# Variants of a minibinder against a bacterial cupin type-2 domain-containing protein

Target, a bacterial cupin type-2 domain-containing protein: MIIDPKDVPIQTGTNYPEPFKSMVAGRSRQRLGNFAGLKNFGVNLVKLEPGSYSALRHWHSHQDEFIYVLEGELTLITDEGEQILTAGMAAGFPAGEANGHHLVNRSSVVGIYLEVGDRTPNDVGTYPDEPGFLTKPSPDGVTREFTYQDGKLS

Starting minibinder, 73 residues: QAPTVEFFEDGGLRLRIPISLLPDDDGYSPDDIDEAFVVAYKHMTPAEREKLIAWMKEHLPERYERDKARFAQ

Here is the predicted structure of the unmutated complex.
């Protein structure tokens, strides 16, 4: 299926809109993979306004992630430090690699990147900046677990 | 379906949130964690809300201060 970005709905921020305030402002997403009916991975075209973050810094136990920068200047933050990415640069985050990552736009212009993530089941999300917190699917398949470990989980 | 919460003796917590209540539909978006406590609170009983707030004040005081205004929305 050919995808024209003009035909794909634009989603802004997260799904908790406030008329005047948003916790994640300046991020917009077009879900290209879903628009084309892809099922095994997501492909999103993402725009970050100056000052915006792509997500909480995180890594995945079972899901690969990949980004490709199309426009602008985006700072990649990982456990190893910060690196500026520009058009044509890419980053891959293999499943199971405990290296928390996200992007922030510290420039004065919009940044644009392609984001690809697989949908391998039984994935556990880990958030290094929220120590002890993780997410995973519940065994029932219709809930998501958010677990905070104050040193331990039972 | 309503969110559920478990509290553990060692200070741990587990929230179970129906996927239908989470803001992102790709199933694995990190944005879901930013909403987890607010979504859970809004759909809990008064007794569960009281326990969650007490737990957050004790274990995640900075997140409680960040989220508390949104609990009223």

The site centered on a stretch of the target running from V142 to Y148. Binder residues L13, L15, I17 and I19 paired with its backbone, while binder R14 and R16 formed salt bridges with target E145. The binder's first helix lay against a hydrophobic patch made of target L56, Y127, F133 and F146, and the acidic loop before that helix faced target R27, R29 and R31.

All structures and binding effects described here were computed, and experiments would be needed to confirm them. Each trial made one or more swaps in the template, meaning the best design up to that point, and was compared with it.

Trial 1. The binder bearing L15->R was predicted to stick to the target far worse than the template. L15, in the binder's second strand, had hydrogen-bonded to the backbone of target F146 and rested against that residue. The variant could not be placed reliably on the target, possibly because a long, charged side chain suited this hydrophobic spot poorly.

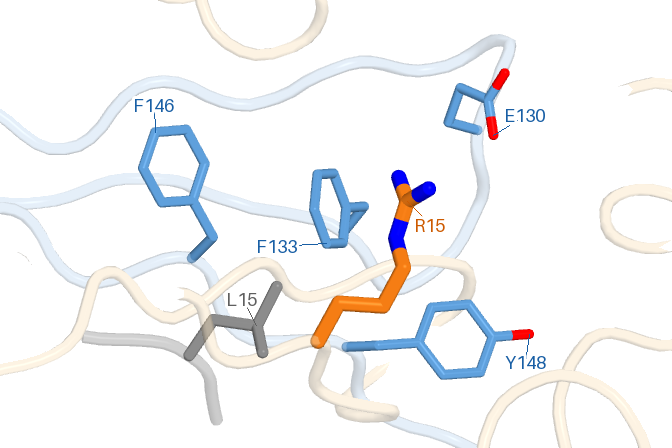
L15->R laid onto the template's pose near target F133, F146 and Y148, with the old side chain in gray, the new one in orange and target residues in blue. Throughout, dashed lines are the polar contacts of just the one model drawn; the description keeps to bonds found in a majority of the models.

Trial 2. Modeling suggested that I17->R loosened binding relative to the template. Further along the same binder strand, I17 had paired with the backbone of target R144 and touched target F146. No dependable binding mode emerged. Losing a branched hydrophobic side chain and putting a positive charge near R144 could both have contributed.

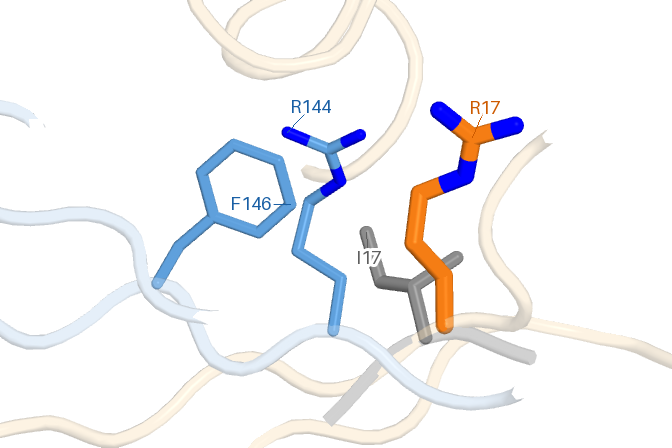
I17->R beside target R144 and F146.

Trial 3. Adding G12->N was expected to make binding about the same, and the template stayed. Binder G12, also in the second strand, had only grazed target Y148 and D150. Asparagine lay against target Y148 and Q149 and hydrogen-bonded to the backbone of D150, but these extra contacts brought no evident benefit.

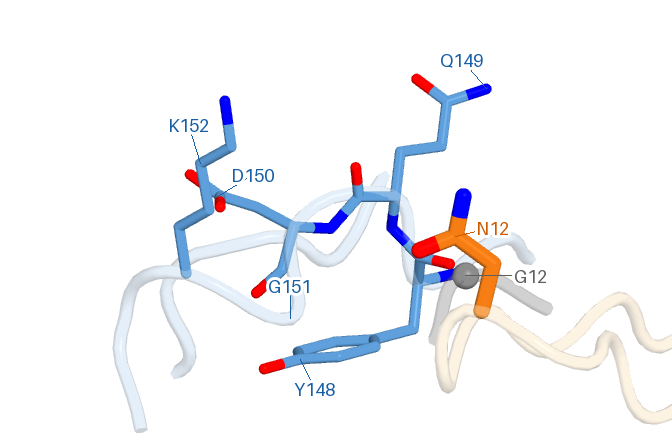
G12->N with target Y148, Q149 and D150.

Trial 4. Against the target, the L15->E form was predicted to perform far worse than the template. Where leucine had met target F146, glutamate left the complex without a reliable arrangement. Since both charges fared badly here, the loss of leucine probably mattered more than the sign of the charge.

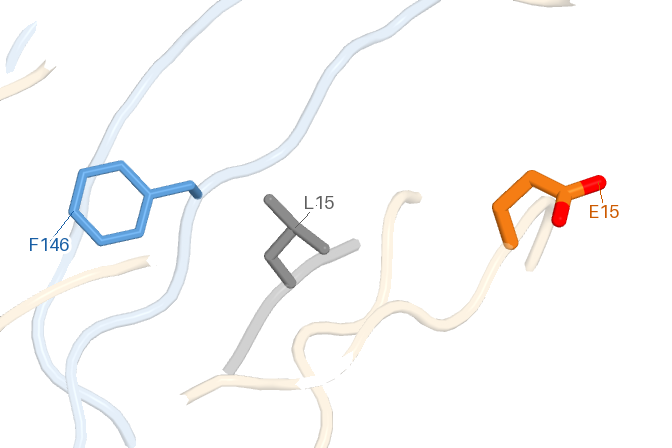
L15->E laid onto the template's pose beside target F146.

Trial 5. The binder bearing L15->A was computed to hold the target far more weakly than the template. Its placement was again uncertain, although alanine carries no charge. This suggested that a methyl group was too little beside target F146, and that leucine's nonpolar bulk supported the interface, the binder's own fold or both.

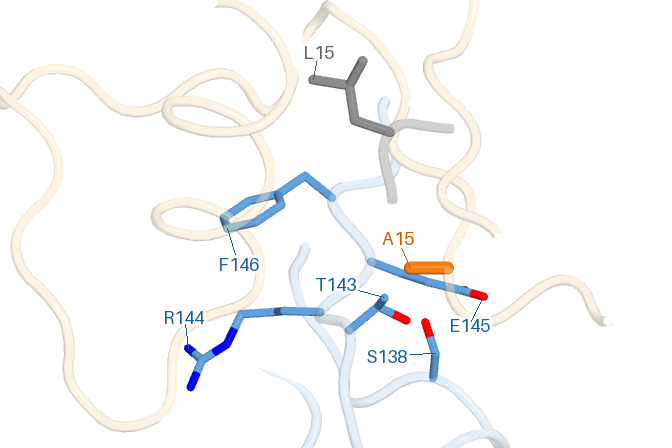
L15->A laid onto the template's pose near target R144, E145 and F146.

Trial 6. The modeled complex suggested that R14->K + D25->T left binding essentially unchanged, and neither swap was kept. Lysine preserved the binder strand's packing and salt bridge with target E145, as another long, positive side chain might. In the acidic loop, threonine gave up the salt bridge from D25 to target R31, while binder D26 gained a hydrogen bond to target N44.

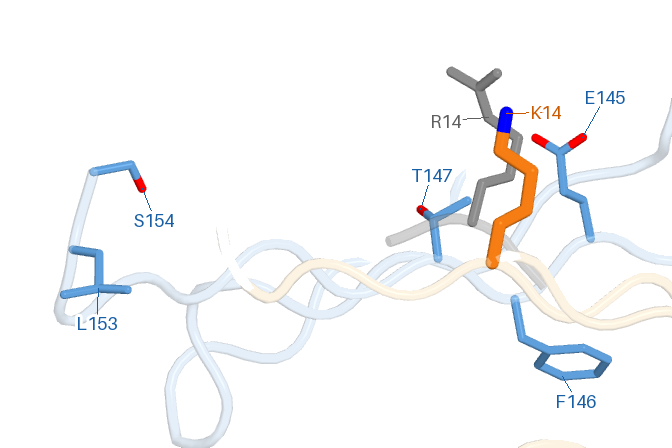
R14->K with target E145, F146 and T147.

Trial 7. Adding Q73->Y was predicted to make no real difference to binding, so the template stood. The binder's C-terminal glutamine had made no lasting contact, whereas tyrosine reached target F20. An aromatic contact from a chain end may have been too mobile to count for much.

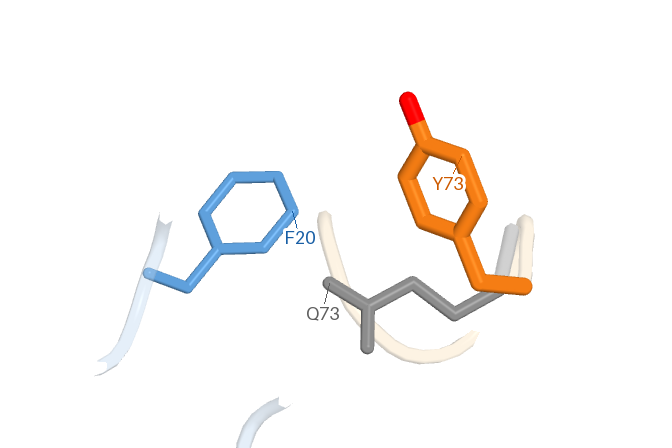
Q73->Y near target F20, with the earlier binder laid onto the new pose.

Trial 8. The L13->E + P23->Q form performed far worse than the template in the predictions and had no trustworthy placement. Binder L13 had paired with the backbone of target Y148, while P23, in the loop, had no consistent partner. A charge in the pairing strand was a plausible cause, but the loss of proline's stiffness could not be excluded.

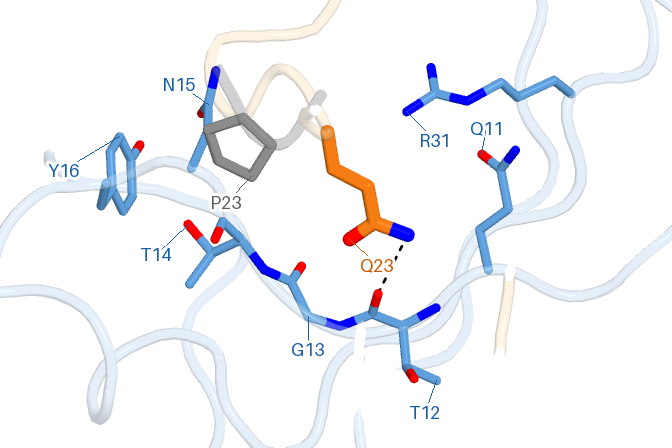
P23->Q near target Q11, N15, Y16 and R31.

Trial 9. The binder bearing D31->G was predicted to stick far better than the template, and replaced it. Just before the binder's first helix, D31 had formed salt bridges with target R27 and R29. Glycine instead made a backbone hydrogen bond to target Y127, perhaps because its small size and flexibility let the loop settle differently. Binder D24 and D25 gained salt bridges to target R27 and R144, respectively, although binder L15 and L22 ceased to pack against target F146.

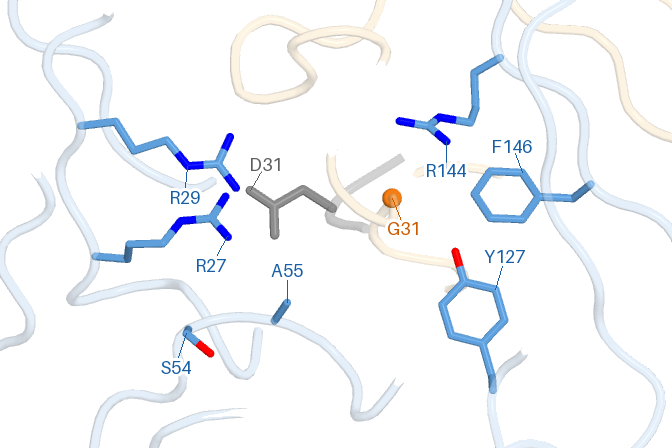
D31->G with target R27, R29 and Y127.

Trial 10. Modeling suggested that L15->P greatly loosened binding compared with the new template, and no credible complex was found. Binder L15 had still been paired with the backbone of target F146. Proline lacks an amide hydrogen and distorts strands, so it probably disrupted that pairing as well as removing leucine's bulk.

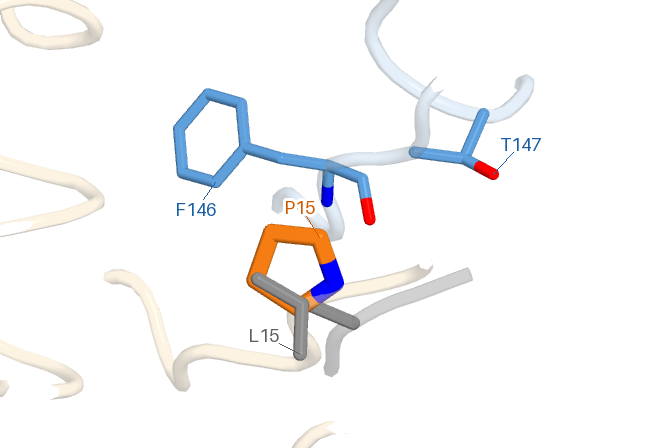
L15->P beside target F146 and T147.

Trial 11. Adding R70->A was expected to make binding tighter, and the swap was carried forward. In the binder's third helix, R70 had leaned on target Y16, whereas alanine met target P17. A small, uncharged group may have suited this largely nonpolar target loop better. Binder D26 and Y28 also gained hydrogen bonds to target R119 and N44, respectively, so part of the effect may have been indirect.

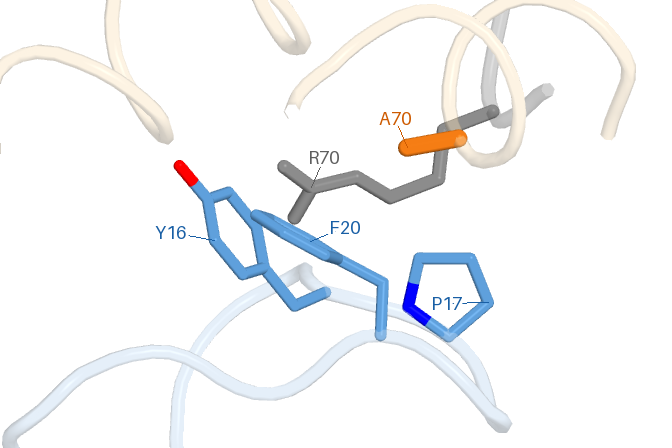
R70->A with target Y16, P17 and F20.

Trial 12. The G27->P + E35->L form was predicted to perform better against the target and became the template. In the binder's loop, G27 had made a backbone hydrogen bond to target Q63. Proline bonded to target Y127 instead and nestled against T135, R144 and F146. In the first helix, E35 had hydrogen-bonded to target N15 and Y16, while leucine lay against Y16, P17 and F20. The binder shifted, bringing its P23 and D24 against target Y16. Added nonpolar packing was a likely explanation, though neither swap could be credited alone.

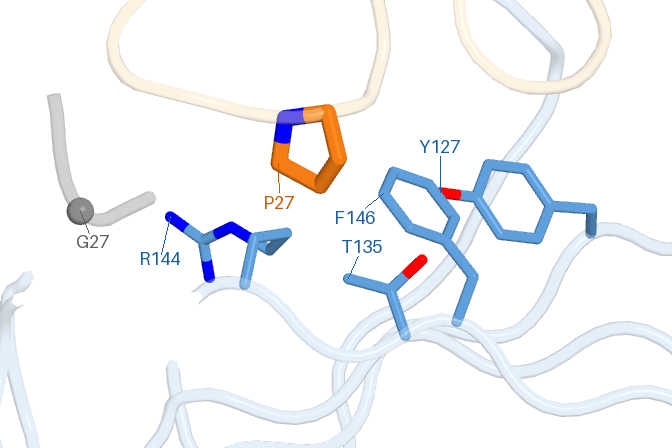
G27->P with target Y127, T135, R144 and F146, the earlier binder laid onto the new pose.

Trial 13. The binder bearing D32->G was computed to stick better than the template and took its place. At the start of the binder's first helix, D32 had hydrogen-bonded to target Y16, whereas glycine only brushed target L56 and F146. The loop exchanged several salt bridges, with binder D25 now meeting target R144 and binder D26 meeting target R27, and binder Y28 reached target T135. Removing the side chain probably helped by letting its neighbors adjust.

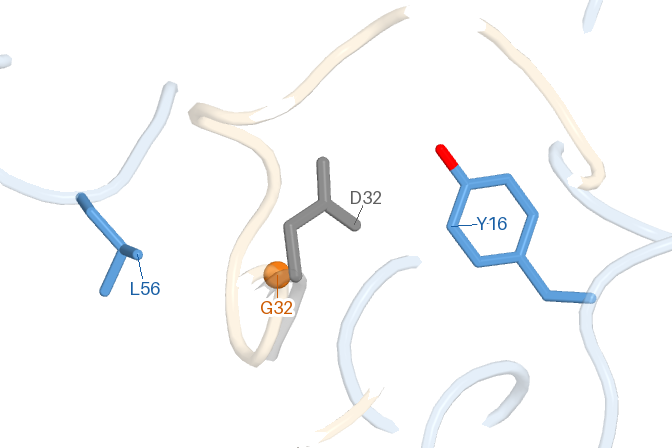
D32->G near target Y16 and L56.

Trial 14. The modeled complex suggested that P27->K made binding far looser than the template's. Lysine kept the loop's backbone hydrogen bond to target Y127 and still touched R144 and F146, but lost T135. It also placed a positive charge beside target R144, whose salt bridge to binder D25 disappeared. Repulsion and a less rigid loop were plausible causes.

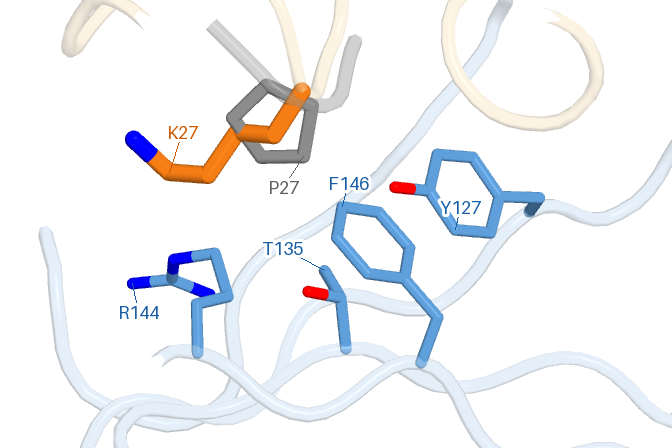
P27->K with target Y127, T135, R144 and F146.

Trial 15. Adding R14->L + Y28->A to the template was expected to make binding much weaker. In the binder's strand, leucine still touched target E145 but lost the salt bridge and the contact with T147. In the loop, Y28 had fitted among target H58, H60, G125, Y127 and T135. Alanine retained only H58 and the backbone pairing with target L56. Vacating that pocket probably hurt, but its cost could not be separated from that of the lost charge.

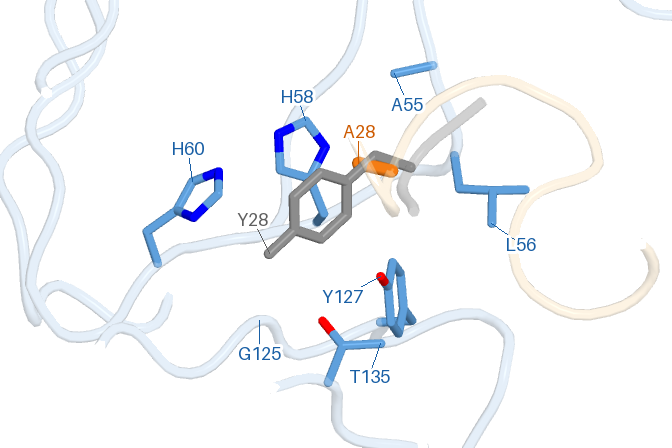
Y28->A with target L56, H58, H60, G125, Y127 and T135.

Trial 16. Against the target, the G32->W form was predicted to perform worse than the template. Unlike glycine, tryptophan reached from the binder's helix to target R144, but binder I17 and P27 both lost their packing against target F146. The large ring may have crowded these neighbors out of position.

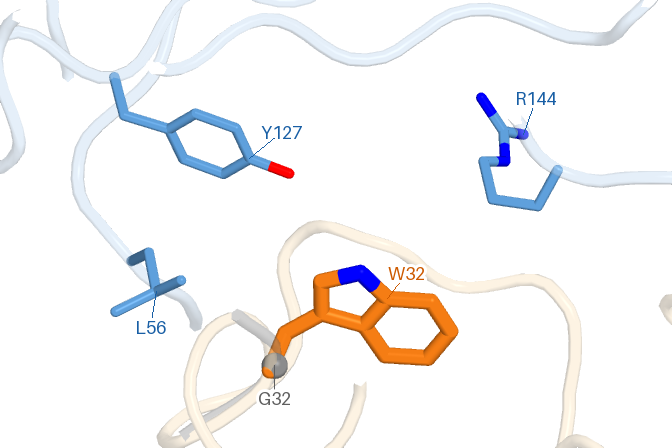
G32->W near target L56, Y127 and R144.

Trial 17. The binder bearing Q73->A was predicted to stick about as well as the template and was not adopted. The terminal glutamine had only skimmed target E18, and alanine found no regular partner. As with tyrosine earlier, the identity of this residue seemed to matter little.

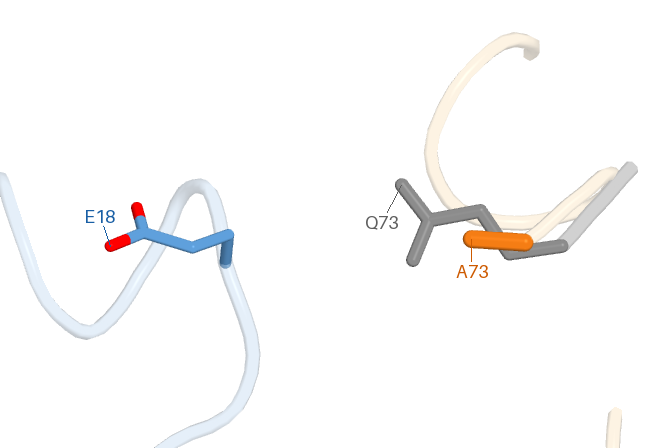
Q73->A near target E18.

Trial 18. The modeled complex suggested that G32->A + H59->R scarcely changed binding, and the template was retained. Alanine, like glycine, made only faint contact with target L56 and F146. In the binder's second helix, H59 had lightly touched target Y148 and D150, and arginine formed a salt bridge with D150. Both swaps may have been neutral, or their effects may have canceled.

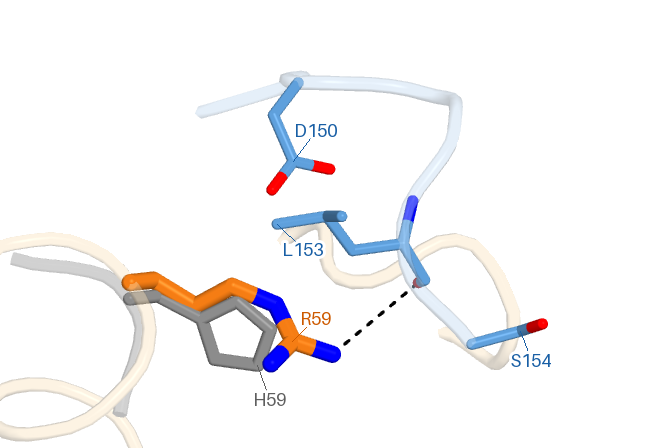
H59->R with target D150, L153 and S154.

The best design was the one from trial 13, carrying G27->P + D31->G + D32->G + E35->L + R70->A. It was predicted to bind far better than the starting design, and its interface was modeled with confidence.

Final sequence: QAPTVEFFEDGGLRLRIPISLLPDDDPYSPGGIDLAFVVAYKHMTPAEREKLIAWMKEHLPERYERDKAAFAQ

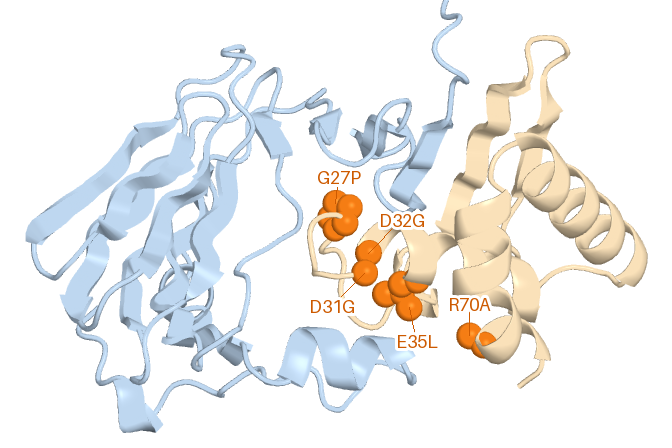
The final complex, with the target in pale blue, the binder in pale orange and the side chains that differ from the start as orange spheres.

Overall, the predictions favored a binder that paired with the backbone of target V142 to Y148 through L13, L15, I17 and I19. Position 15 called for a sizable, strand-compatible hydrophobic residue, since charged residues, alanine and proline all fared far worse than leucine. Isoleucine was likewise preferred to arginine at 17. Binder positions 14 and 16 offered positive charges to target E145, and lysine appeared acceptable at 14.

Beyond the strand, the favored binder kept acidic residues at 24 to 26 facing the target's arginines, proline at 27 against target R144 and F146, and tyrosine at 28 beside target H58, H60 and Y127. It had glycine at 31, little or no side chain at 32, and alanine at 70. Its hydrophobic I33, L35, A36, F37 and V38 covered target F20, L56, F133 and F146, although L35 and Y28 were tested only in paired swaps and the other four helix residues were never varied. The predictions argued against charges at the strand's hydrophobic positions, a positive residue at 27, and a bulky or acidic one at 32. Extra contacts from binder positions 12, 59 and 73 brought no clear predicted gain.